A lone tyrosine stands among the largely hydrophobic side chains of a mostly helical site on a late embryogenesis abundant (LEA-2 subgroup) protein from a Chlorobiota bacterium. This protein is the target of a 75-residue minibinder, which meets it with one helix and neighboring strands and loops. All structures and binding outcomes here are computer predictions, not measurements.

Target sequence: MKEVQFRIGSVSGVSIGGVNVRGKSKVTDFSVSETIALANKVASKSLPLSITVNLEARNPNESVQGNGISMNGIATLRSMEWRLLIDGVPTISGIIQGPITLPAGGETVIIPITTEFNLFSVFEERGYAGMAKLAFALANPGSANVSVTVDAKPVIETFFGNMTYPDRITIIEKEFN

Starting binder: SDDDYRLRKVEYEVTFVNPDTGDTITVTVPIYGYSNDDDDDDFLEQIGLTPEDLMMYALILLFIEPLINFLFGNN

Mutations are always in the binder, and each trial is compared with the baseline, the best design up to that point.

The first trial, Tyr32Met/Phe70Ile, is predicted to impair binding. The binder's Tyr32, on its second strand, lies against target Val32, Thr35 and Ile36, while its helical Phe70 touches target Val148. Both mutations remove an aromatic ring, which may cost packing surface, but the mutant has no reliable modelled pose to show which matters.

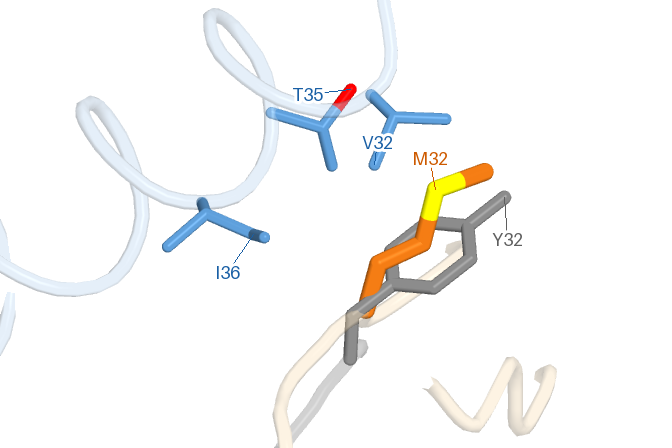
Tyr32Met beside target Val32, Thr35 and Ile36, with the old side chain gray, the new one orange and target residues blue. The close-ups each come from a single predicted structure, whose polar contacts are dashed; the text follows the consensus of the predictions, so the two can differ.

Phe16His/Tyr57Phe is predicted to improve binding and becomes the baseline. On the binder's first strand, Phe16 rests on target Ala135, whereas histidine reaches Tyr128 and Phe136 and hydrogen-bonds to the tyrosine. In the binder's helix, Phe57 gives up a hydrogen bond to the backbone of target Thr35 but packs against Thr35, Leu38, Ala39 and Val42. This mostly nonpolar patch may not need a hydroxyl, although either mutation could account for the gain.

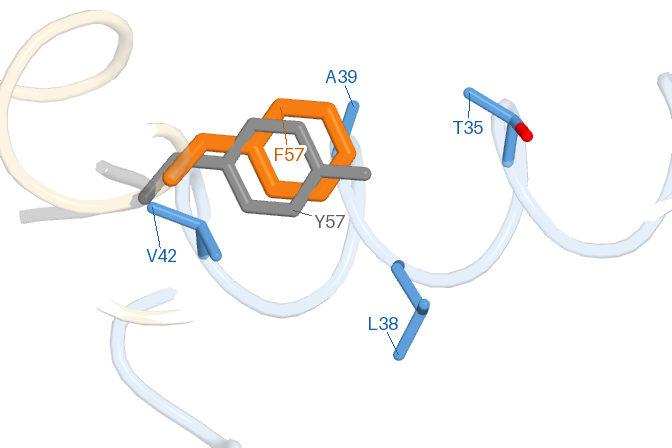
Tyr57Phe with target Thr35, Leu38, Ala39 and Val42.

Leu59Ile/Phe72Tyr leaves predicted binding about the same, and the baseline stands. Isoleucine keeps leucine's contacts with target Phe123, Tyr128 and Met131 but loses Ala132. At the end of the binder's helix, Tyr72 trades target Val11 for Val21 and hydrogen-bonds to the backbone of Val14, with no net benefit for the pair.

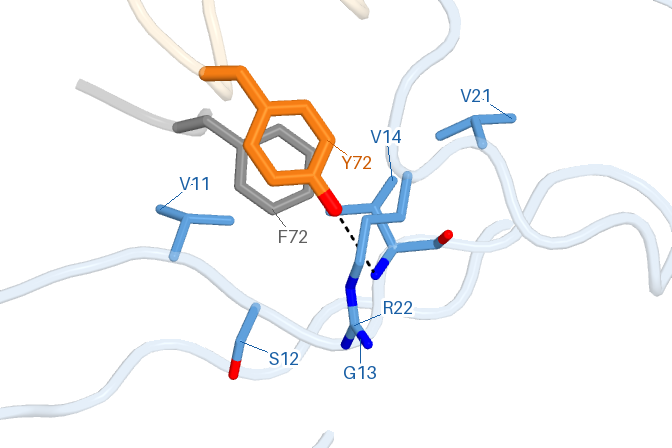
Phe72Tyr with target Val11, Ser12, Gly13, Val14, Val21 and Arg22.

Met55Pro/Met56Ile is predicted to destabilize the complex severely. In the baseline, these helical methionines cover target Tyr128, Phe120 and Phe123, and their flexible chains suit such an aromatic surface. Proline lacks a backbone amide hydrogen and β-branched isoleucine is less adaptable, so either might disturb the helix or its fit. No dependable pose is available to test this.

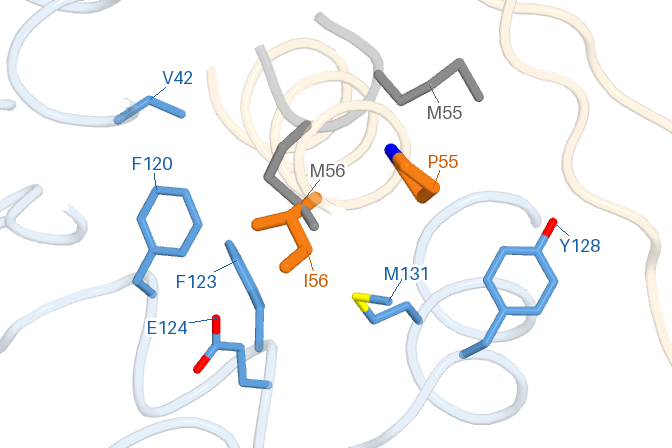
Met55Pro/Met56Ile with target Val42, Phe120, Phe123, Glu124, Tyr128 and Met131.

Tyr32Glu, made alone, is predicted to impair binding greatly. The mutant cannot be placed with confidence, but the likely problem is that a carboxylate replaces a broad ring against the largely nonpolar surface of target Val32, Thr35 and Ile36.

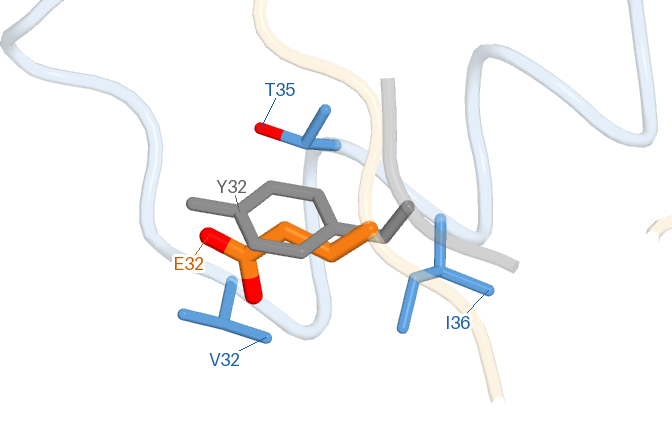
Tyr32Glu with target Val32, Thr35 and Ile36.

With Tyr32Trp/Met55Ala, the complex is predicted to be destabilized, and its pose is uncertain. Tryptophan may be too bulky for the patch at target Ile36, and alanine offers little to cover target Tyr128. The two effects cannot be separated, but none of the three designs that replace the binder's Tyr32 is kept.

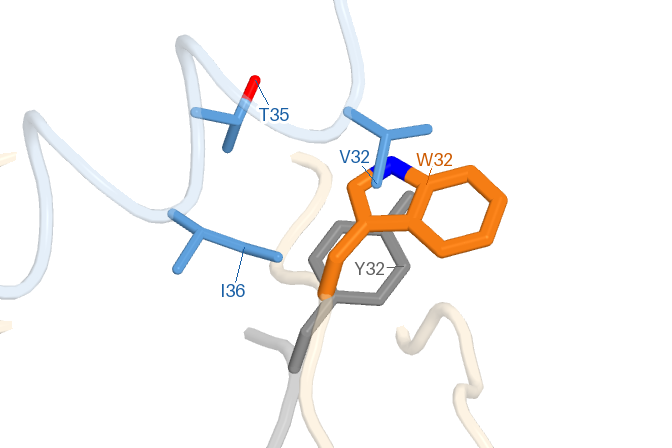
Tyr32Trp with target Val32, Thr35 and Ile36.

Leu62Phe/Glu65Leu is predicted to stabilize the complex and is carried forward. Both positions lie in the binder's helix. Phe62 keeps target Ala135 and adds Phe136. Glu65 touches only target Ser25, whereas leucine also reaches Lys26 and Phe30. A phenyl ring and the hydrocarbon stem of a lysine are plausible partners for leucine, so the pair may work by burying more nonpolar surface.

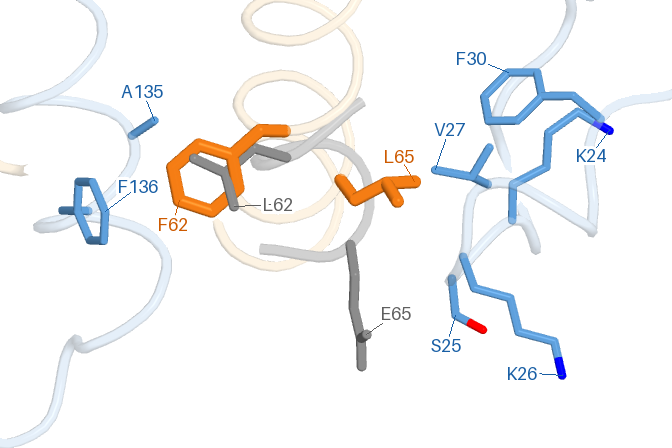
Leu62Phe/Glu65Leu with target Lys24, Ser25, Lys26, Val27, Phe30, Ala135 and Phe136.

Asn18Asp/Pro66Ala/Ile68Arg is predicted to improve binding, giving a new baseline. The binder's Ile68 touches only target Val21, but arginine extends along Arg22, Lys24 and Ser25 as well and hydrogen-bonds to the Arg22 backbone. Its long stem and polar tip seem to suit this edge despite the positive charges nearby. Ala66 keeps proline's contacts with target Leu138 and Ala139 and may make a more regular helix. On the first strand, residue 18 shifts from target Phe136 to Lys133, whose charge complements aspartate. Any of the three could contribute.

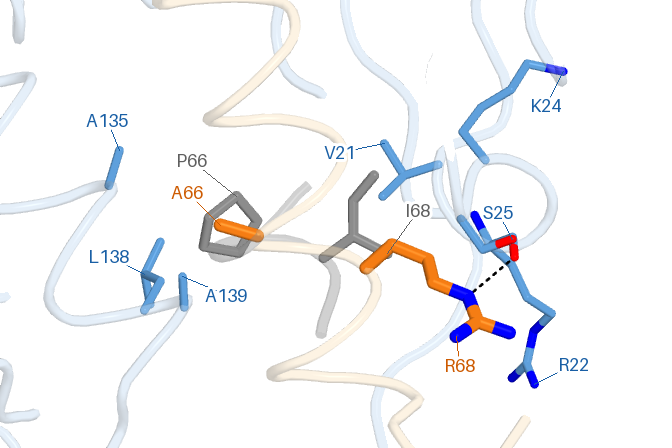
Pro66Ala/Ile68Arg with target Val21, Arg22, Lys24, Ser25, Ala135, Leu138 and Ala139.

Asp23Glu/Leu65Glu/Arg68Ile is predicted to impair binding. The binder's residue 23 stays on target Phe136, while the other two mutations restore starting residues. Glu65 keeps only target Lys26, losing Lys24, Ser25 and Phe30, and Ile68 retreats to target Val21 without the backbone hydrogen bond. These losses suggest that Leu65, Arg68 or both help to hold this edge of the site.

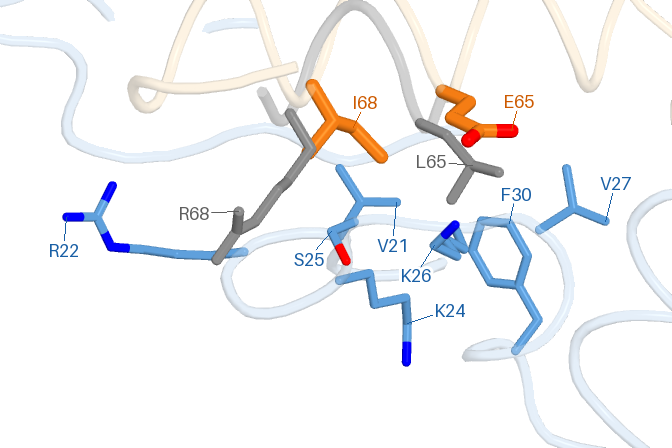
Leu65Glu/Arg68Ile with target Val21, Arg22, Lys24, Ser25, Lys26, Val27 and Phe30.

Predicted binding hardly moves with Ile60Val/Leu61Phe, which is not retained. In the middle of the binder's helix, valine still meets target Val42, Leu47 and Phe123, and Phe61 adds target Val27 and Thr35 to the existing Phe30 contact. Touching more residues does not by itself make a better design.

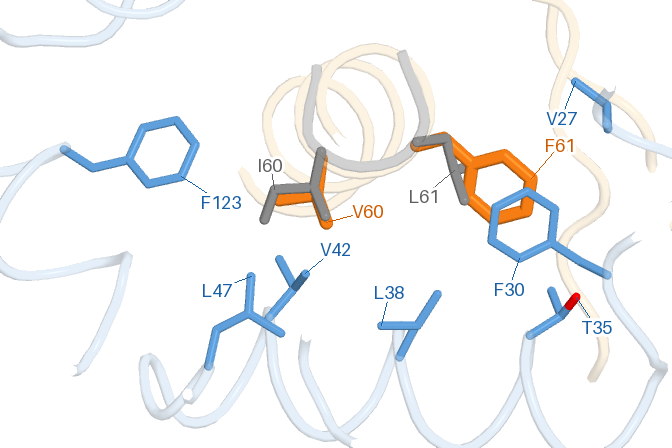
Ile60Val/Leu61Phe with target Val27, Phe30, Thr35, Leu38, Val42, Leu47 and Phe123.

Phe62Asn has no appreciable effect on predicted stability, so phenylalanine stays. Its ring now lies on target Ala135 and Ala139, whereas asparagine makes no lasting contact. The ring thus appears dispensable, which points indirectly to Glu65Leu as the more useful half of the earlier Leu62Phe/Glu65Leu pair.

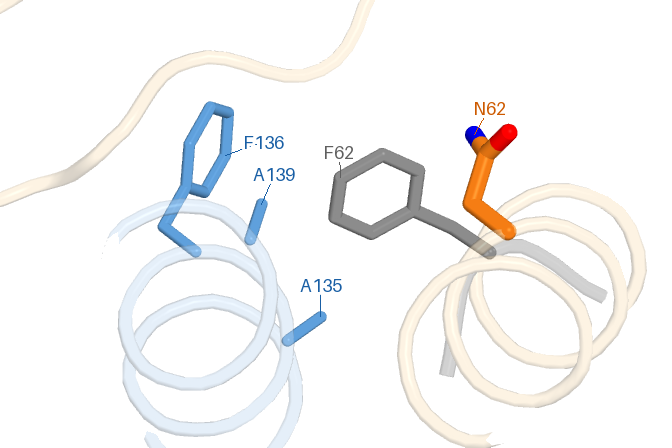
Phe62Asn with target Ala135, Phe136 and Ala139.

Leu49Phe is predicted to stabilize the complex and joins the baseline. From a binder loop, leucine only grazes target Ala43, while phenylalanine settles against both Ala39 and Ala43. Alanines a helical turn apart leave a shallow surface that a larger, flat side chain can plausibly cover. Elsewhere, the binder's Leu59 gains target Phe123 and Met131, and its Met55 backbone hydrogen-bonds to target Tyr128. Here the gain belongs to a single mutation.

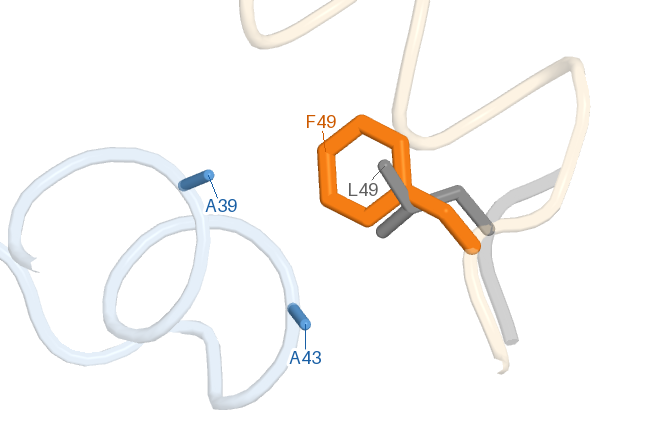
Leu49Phe with target Ala39 and Ala43.

His16Leu/Phe70Tyr leaves predicted binding essentially unchanged and is set aside. The binder's residue 16 moves from target Tyr128 and Ala132 to Phe136. Tyr70 rests on target Leu138 as phenylalanine does, and its hydroxyl finds no hydrogen-bond partner on the target.

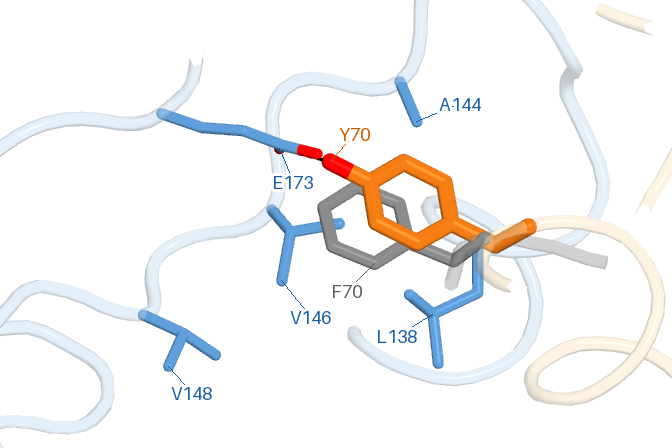
Phe70Tyr with target Leu138, Ala144, Val146, Val148 and Glu173.

Asp23Glu/Met55Arg is also neutral in the prediction, and the baseline holds. On the binder's second strand, the longer Glu23 keeps target Phe136 and adds a hydrogen bond to Asn140. Arg55 still lies against target Tyr128, though the backbone hydrogen bond is lost. Arginine, like methionine, has a long stem and fits well in helices, which may distinguish it from proline and offers more reach than alanine.

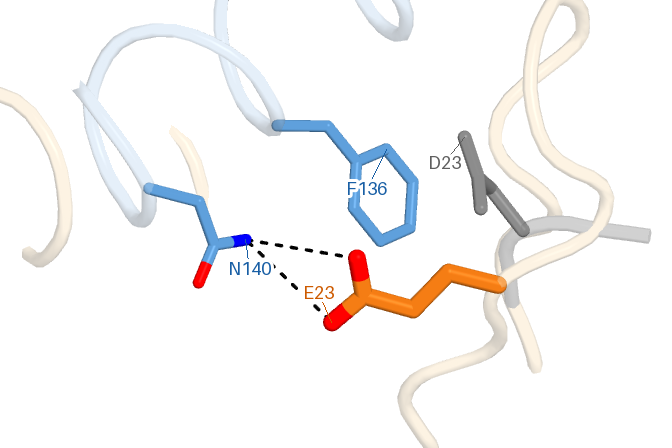
Asp23Glu with target Phe136 and Asn140.

Ile25Thr makes little difference to predicted binding and is not adopted. Threonine preserves the β-branching that suits the binder's strand and keeps target Phe136, while losing Ala132. That contact appears to be of little consequence.

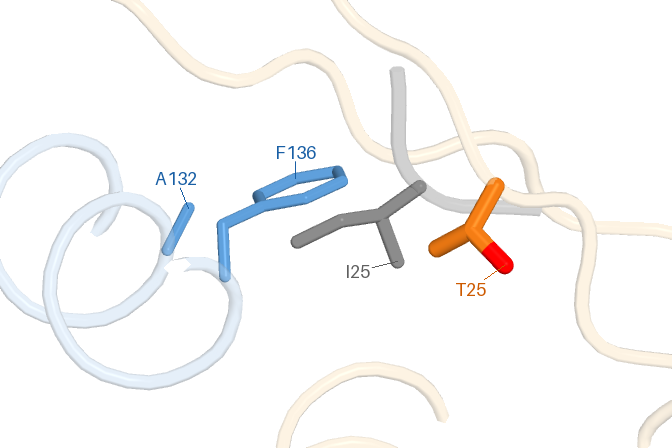
Ile25Thr with target Ala132 and Phe136.

His16Leu on its own is predicted neither to improve nor to impair binding, so histidine remains. Leucine again exchanges target Tyr128 and Ala132 for Phe136. The binder evidently does not depend on histidine here, and its hydrogen bond to target Tyr128 comes and goes among designs.

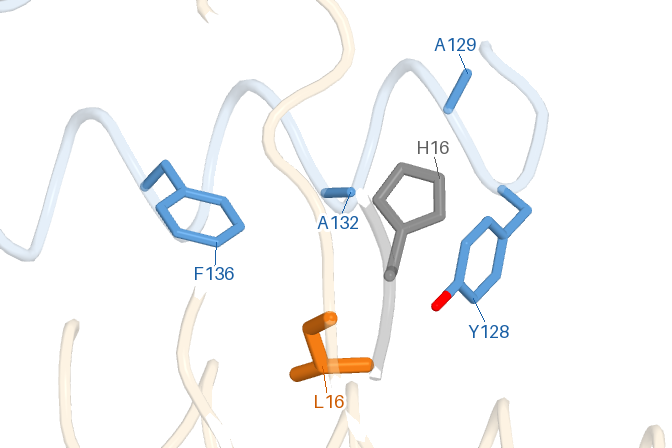
His16Leu with target Tyr128, Ala129, Ala132 and Phe136.

Glu13Asp/Ile60Val leaves the predicted stability of the complex much as it is and is not kept. Neither acid at position 13, on the binder's first strand, touches the target consistently. Val60 retains target Val42 and Leu47 and swaps Phe123 for Met131, again suggesting that a slightly smaller hydrophobic residue fits.

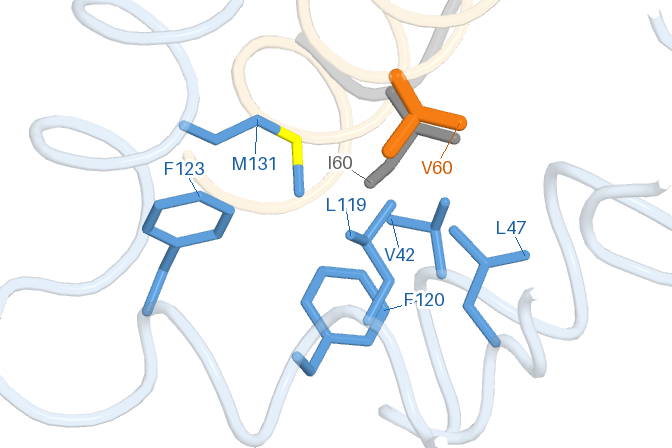
Ile60Val with target Val42, Leu47, Leu119, Phe120, Phe123 and Met131.

The best design overall carries Phe16His/Asn18Asp/Leu49Phe/Tyr57Phe/Leu62Phe/Glu65Leu/Pro66Ala/Ile68Arg. It is predicted to bind far better than the starting design, with a confidently modelled interface.

Final binder: SDDDYRLRKVEYEVTHVDPDTGDTITVTVPIYGYSNDDDDDDFLEQIGFTPEDLMMFALILFFILALRNFLFGNN

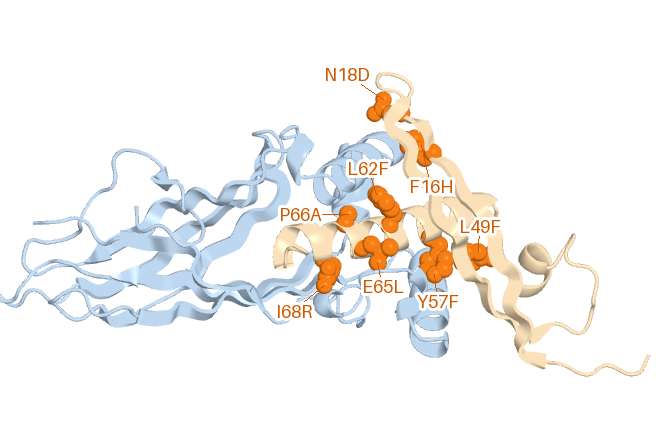
The whole final complex, with the target pale blue, the binder pale orange and side chains that differ from the start as orange spheres.

For this target, the predictions favor a binder helix with a broad hydrophobic face. Met56, Phe57, Leu59 and Ile60 cover the region around target Val42, Phe123 and Tyr128. The binder's Phe63 and Ile64, though never varied, also pack extensively, reaching target Met131 and Phe30 respectively. On the flanks, the predictions favor tyrosine at binder position 32 against target Ile36, and phenylalanine at 49 over target Ala39 and Ala43. With less certainty, because they were changed alongside other residues, they favor leucine at 65 near target Phe30, alanine at 66, and arginine at 68 reaching the backbone of target Arg22.

Binder positions 16, 25 and 62 tolerate quite different side chains, and extra hydrogen bonds from 23 or 72 bring no evident predicted gain. The clearest thing to avoid is glutamate at 32. The predictions also argue against proline at 55 together with isoleucine at 56, and against returning to glutamate at 65 together with isoleucine at 68.